Engineer: The target is a bacterial cytidine deaminase: MITEALKARELAYAPYSKFKVGAALKTKSGKIYHGCNIENAAYSMCNCAERTALFKAYSDGEREFELLSVVADTHRPTPPCGACRQVIAELCSKDMKIVLTNLKGDIQETTVNDLLPGAFSPADLK

The starting nanobody, numbered sequentially like the target, is: QVQLQESGGGLVQPGGSLRLSCAASGDFDNIILSGWYRQAPGHQRELVAVKDENGEEDYTESVKGRFTISRDNARKMVYLQMNSLKPEDTAVYYCNAIVDDSRYRGGPLTSYWGQGTQVTVSS

Every structure and binding effect here is a computer prediction, not a measurement.

What does L109G do in the binder's CDR3?

Analyst: It is predicted to bind worse. The leucine lies against target V99, I107 and E109, with a backbone hydrogen bond to E109. Glycine has no side chain to cover that partly hydrophobic surface, which may be why the mutant has no reliable pose.

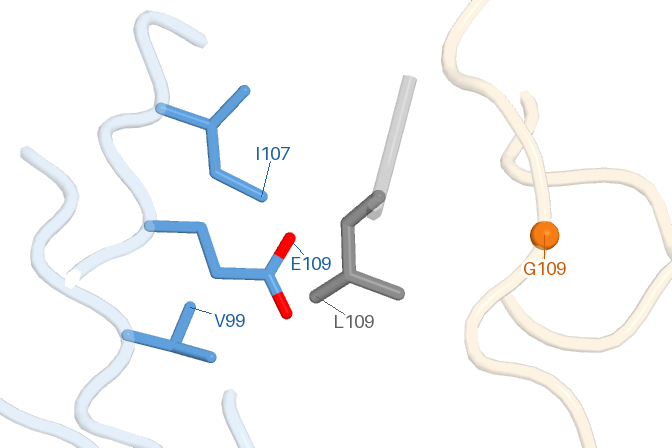
L109G is overlaid on the parent's pose by target V99, I107 and E109, with the old side chain gray, the new residue orange and target residues blue. These views use one predicted model apiece and draw its polar contacts as dashes; the text goes by what most predictions agree on, which may be fewer bonds.

Engineer: What about D52T+E57M in CDR2?

Analyst: Predicted binding is worse. In the parent sequence, D52 rests on target T3 and E57 makes a backbone hydrogen bond to target K7. The mutant cannot be placed confidently, and neither substitution can be blamed alone.

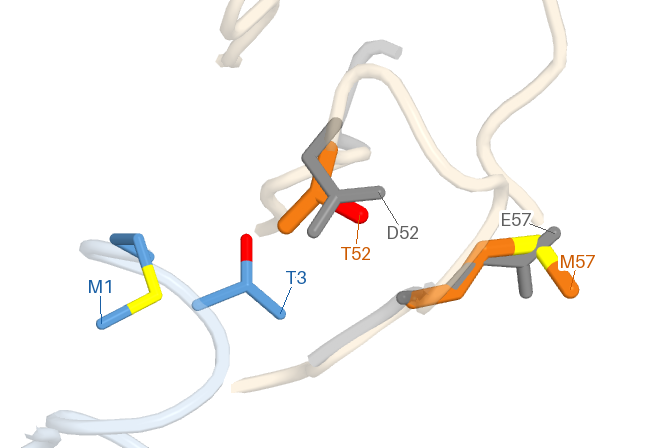
D52T+E57M is overlaid on the parent's pose near target M1 and T3.

Engineer: And G106P+L109F in CDR3?

Analyst: This pair is also predicted to bind worse, with an uncertain pose. Proline might disturb the backbone hydrogen bond from binder G106 to target K97, or phenylalanine might fit the leucine's site poorly.

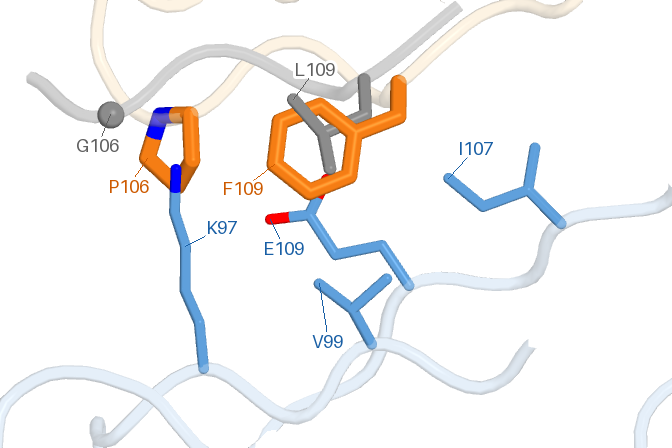
G106P+L109F appears with target K97, V99, I107 and E109.

Engineer: How does Y59W fare in CDR2?

Analyst: It is expected to bind worse. The tyrosine only grazes target E10, and the mutant has no dependable pose, so the contacts don't explain the loss.

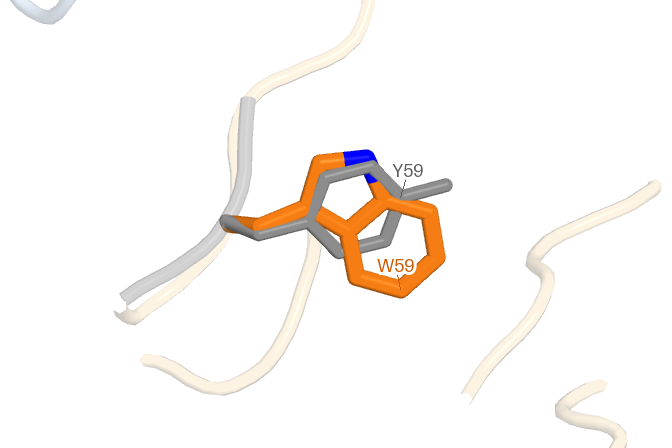
Y59W is shown with no target residue close enough to draw.

Engineer: What happens with G107E in CDR3?

Analyst: Predicted binding is about the same, so glycine stays. Its backbone hydrogen bond to target K97 disappears, and glutamate finds no stable partner. Binder Q44 also loses its hydrogen bond to target H75, suggesting that neither bond is essential.

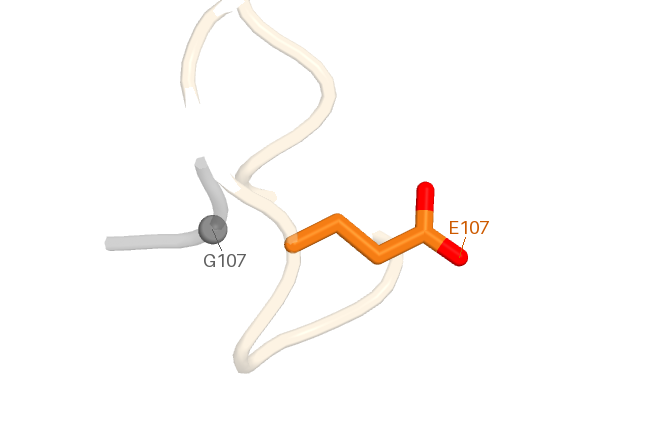
G107E is shown without any nearby target residue.

Engineer: What about V50T+I98V, spanning CDR2 and CDR3?

Analyst: The mutant is predicted to bind worse and has no trustworthy pose. Binder V50 skims target T3 and L6, while I98 sits against target I107. One substitution adds polarity and the other shortens a hydrophobic side chain, and either could be responsible.

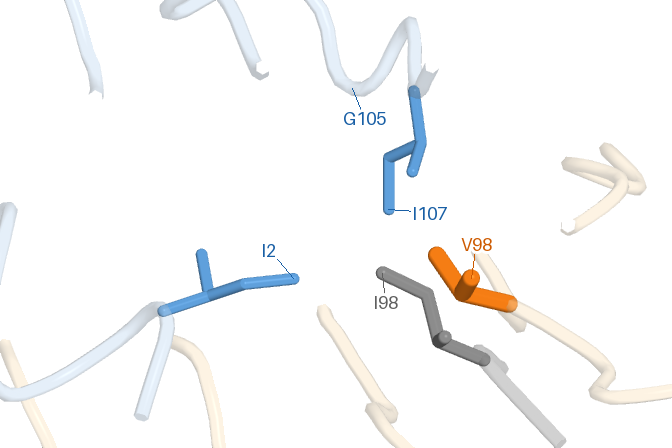
I98V appears beside target I2, G105 and I107.

Engineer: And D58Y in CDR2?

Analyst: It is predicted to bind far better and becomes the parent sequence. Aspartate holds a negative charge near target E10, whereas tyrosine hydrogen-bonds to E10 and lies along L6, K7 and E10 on the target helix. Trading repulsion for aromatic packing apparently outweighs two losses: binder Q44's hydrogen bond to target H75 and binder K64's salt bridge with target E10.

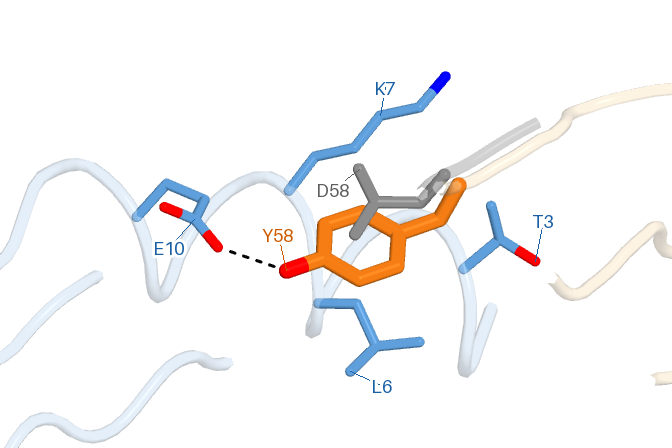
D58Y is shown with target T3, L6, K7 and E10.

Engineer: What does P108S+S111N do in CDR3?

Analyst: The pair is predicted to bind better, and both substitutions join the parent sequence. Binder position 108 only brushes target E109 either way. S111 has marginal contact with target G105 and I107, but asparagine reaches the G105 backbone with a hydrogen bond and settles against I107. Binder G106 meanwhile loses its bond to target K97. The new amide plausibly helps, though the two effects aren't separated.

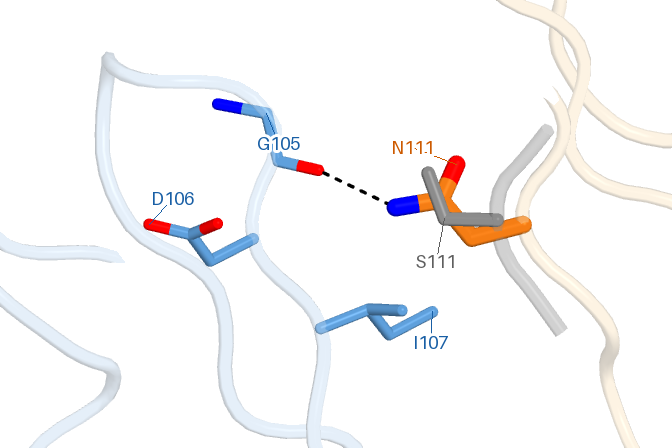
S111N appears with target G105, D106 and I107.

Engineer: What if that asparagine changes again, as N111Y?

Analyst: Predicted binding is far worse. Tyrosine still meets target I107 but loses the hydrogen bond to the G105 backbone. This target loop seems to need a well-placed donor more than a bulky ring.

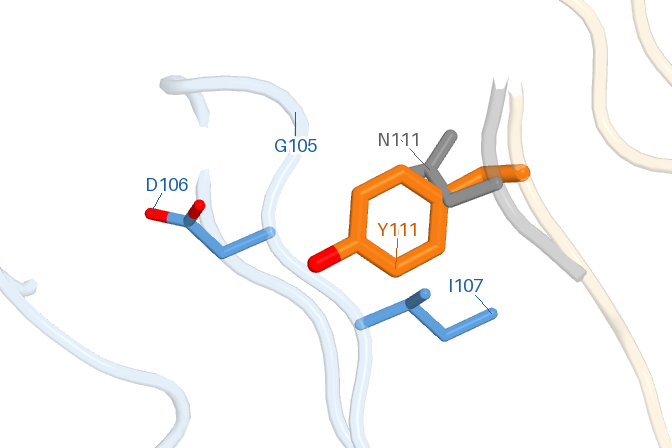
N111Y is drawn beside target G105, D106 and I107.

Engineer: And N111R?

Analyst: It is predicted to bind worse, so asparagine stays. Arginine keeps the backbone bond, lies against target G105 and D106 and forms a salt bridge with D106, but gives up target I107. Together, these mutants suggest that the position needs both the G105 bond and the I107 packing.

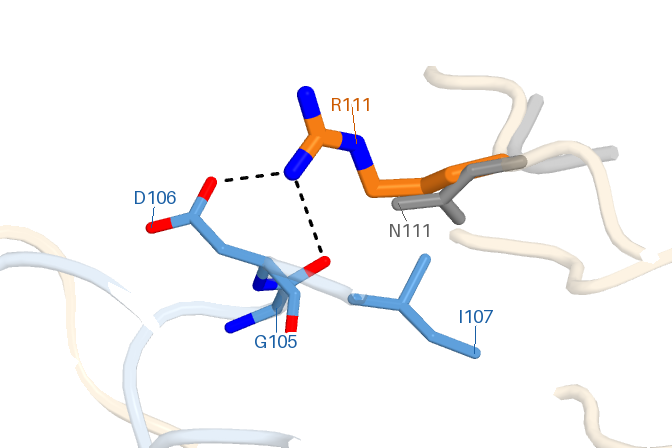
N111R is shown with target G105, D106 and I107.

Engineer: How about G106L in CDR3?

Analyst: Predicted binding hardly changes, and the substitution is not kept. Binder G106 now has no persistent target contact, and leucine gains none.

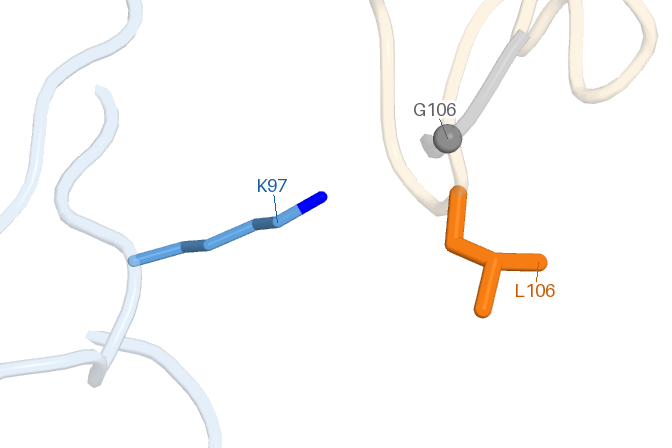
G106L appears with target K97.

Engineer: What comes of E57S in CDR2?

Analyst: It is expected to bind about as well, leaving the parent sequence unchanged. Here glutamate only grazes target T3 and K7, and serine grazes K7, so little seems to depend on this side chain. Binder E56 loses its contact with target T3 at no evident cost.

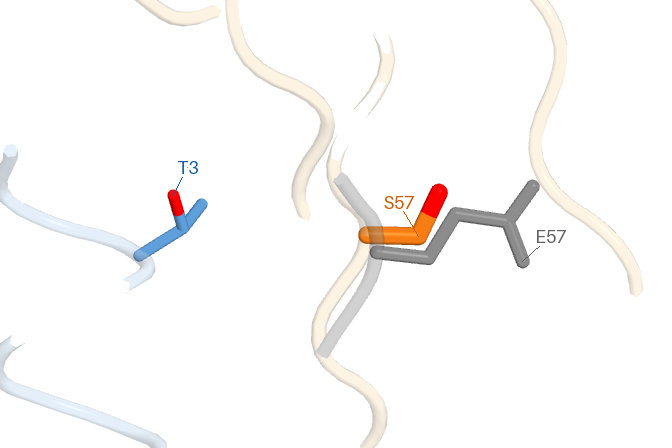
E57S is drawn near target T3.

Engineer: And D52N+Y58D in the same loop?

Analyst: That mutant is predicted to bind far worse, with no reliable pose. In the parent sequence, D52 now hydrogen-bonds to target T3, and Y58 covers target L6, K7 and E10. Putting aspartate back near E10 reverses the earlier gain and probably accounts for much of the loss, though D52N may contribute.

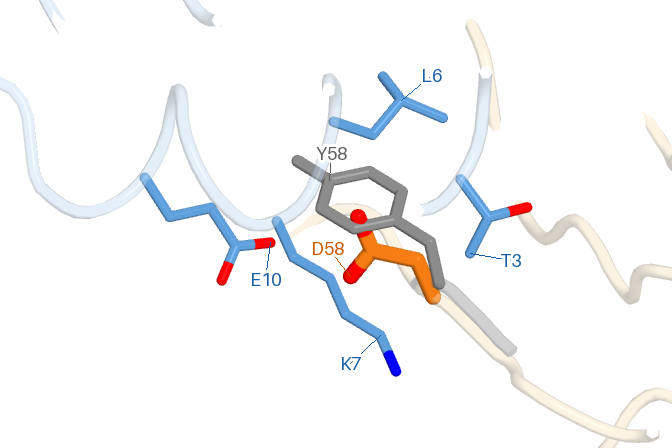
Y58D appears with target T3, L6, K7 and E10.

Engineer: What about Y58T+L109Y, in CDR2 and CDR3?

Analyst: Predicted binding is again far worse. Threonine reaches only target L6, losing the contacts with K7 and E10. Tyrosine at binder position 109 keeps target V99, I107 and the backbone bond to E109, but no longer packs against E109. Binder K64 regains its salt bridge with target E10, while binder E56 leaves target T3. Reduced helix coverage is a likely cause, but it isn't isolated.

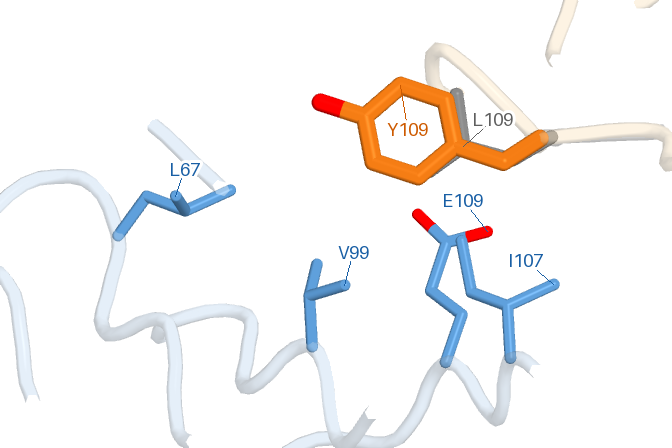
L109Y is shown among target L67, V99, I107 and E109.

Engineer: How does E56L fare in CDR2?

Analyst: It is predicted to bind better and enters the parent sequence. Glutamate touches target T3 and forms a salt bridge with K7, but sits near the negative E4. Leucine lies against all three. Removing repulsion and covering the nonpolar parts of those side chains seems worth more than the salt bridge.

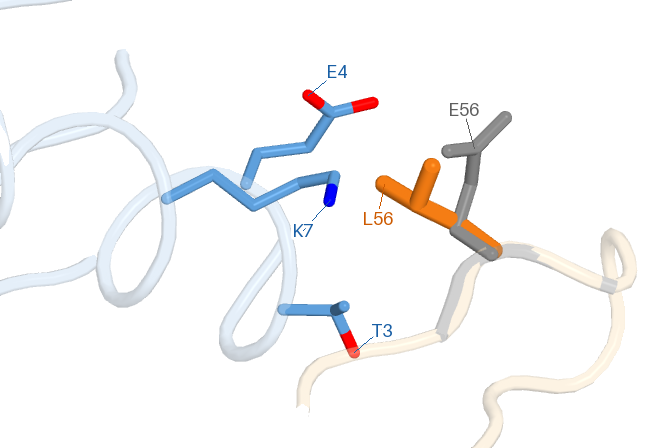
E56L appears beside target T3, E4 and K7.

Engineer: And Y58M+L109W, in CDR2 and CDR3?

Analyst: The pair is predicted to bind worse. Methionine still covers target L6, K7 and E10 but lacks the hydrogen bond to E10. Tryptophan keeps the leucine's contacts and adds target I2 and L67, and binder E61 no longer sits near the like-charged target E10. The missing bond or the added bulk may outweigh those apparent gains.

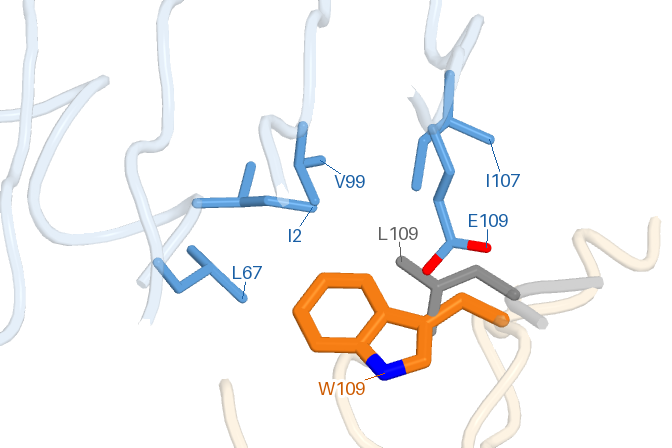
L109W is drawn with target I2, L67, V99, I107 and E109.

Engineer: What does G106D do in CDR3?

Analyst: Modelled binding is essentially unchanged, so glycine remains. Both residues only brush target K97, and the new negative charge forms no salt bridge with it.

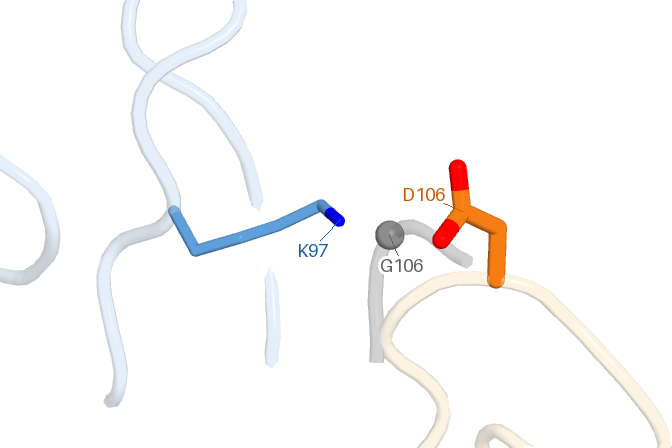
G106D is shown near target K97.

Engineer: And E57D in CDR2?

Analyst: It is predicted to bind about the same and is not kept. Both residues make a backbone hydrogen bond to target K7, which need not depend on side-chain length. Binder E61 is no longer close to target E10, with no evident benefit.

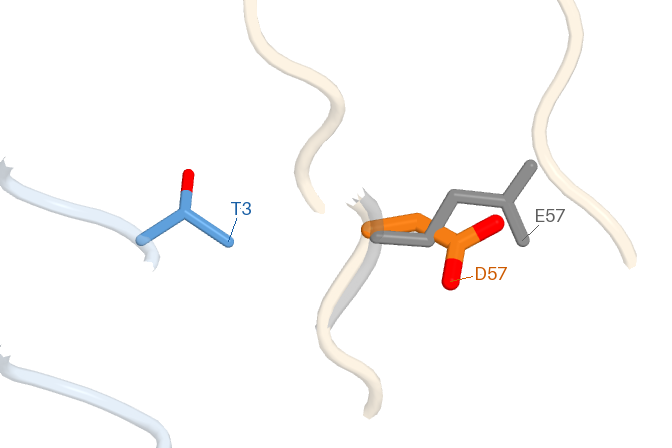
E57D appears with target T3.

Engineer: Which design is best overall?

Analyst: The one carrying E56L+D58Y+P108S+S111N. It is predicted to bind far better than the start, with a confidently modelled interface: QVQLQESGGGLVQPGGSLRLSCAASGDFDNIILSGWYRQAPGHQRELVAVKDENGLEYYTESVKGRFTISRDNARKMVYLQMNSLKPEDTAVYYCNAIVDDSRYRGGSLTNYWGQGTQVTVSS

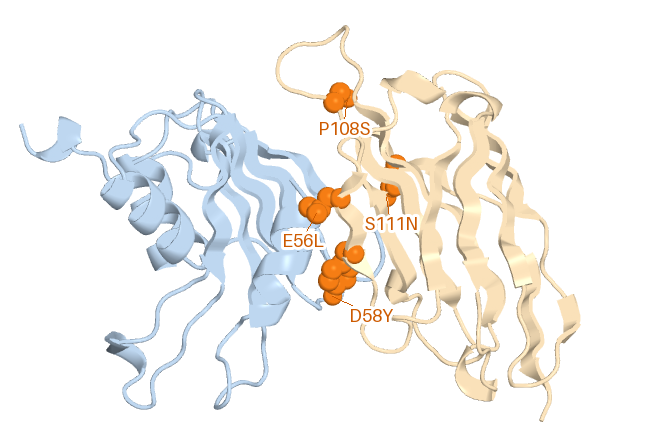
The final complex has the target in pale blue, the binder in pale orange and the side chains that differ from the start as orange spheres.

Engineer: What does this target want from a binder?

Analyst: Along the target helix, the predictions favor uncharged side chains that pack well: leucine at binder position 56 over T3, E4 and K7, and above all tyrosine at 58, covering L6, K7 and E10 and hydrogen-bonding to E10. On the target strands, they favor leucine at binder position 109, against V99, I107 and E109. At binder position 111, they favor asparagine, which both bonds to the target G105 backbone and touches I107.

The modelled interface also rests on binder L33 against target I2, D52 against T3 and I98 against I107. Framework residues Y37, Q44, R45, L47 and W113 hold the target loop from L103 to D106, though their alternatives are untested.

The predictions argue against acidic residues at binder positions 56 and 58, glycine at 109, and tyrosine or arginine at 111. Aromatics at 109 appear only in poorer mutants, but always alongside another substitution. The single substitutions at binder positions 57, 106 and 107 change little, and an extra salt bridge or broader contact does not by itself improve predicted binding.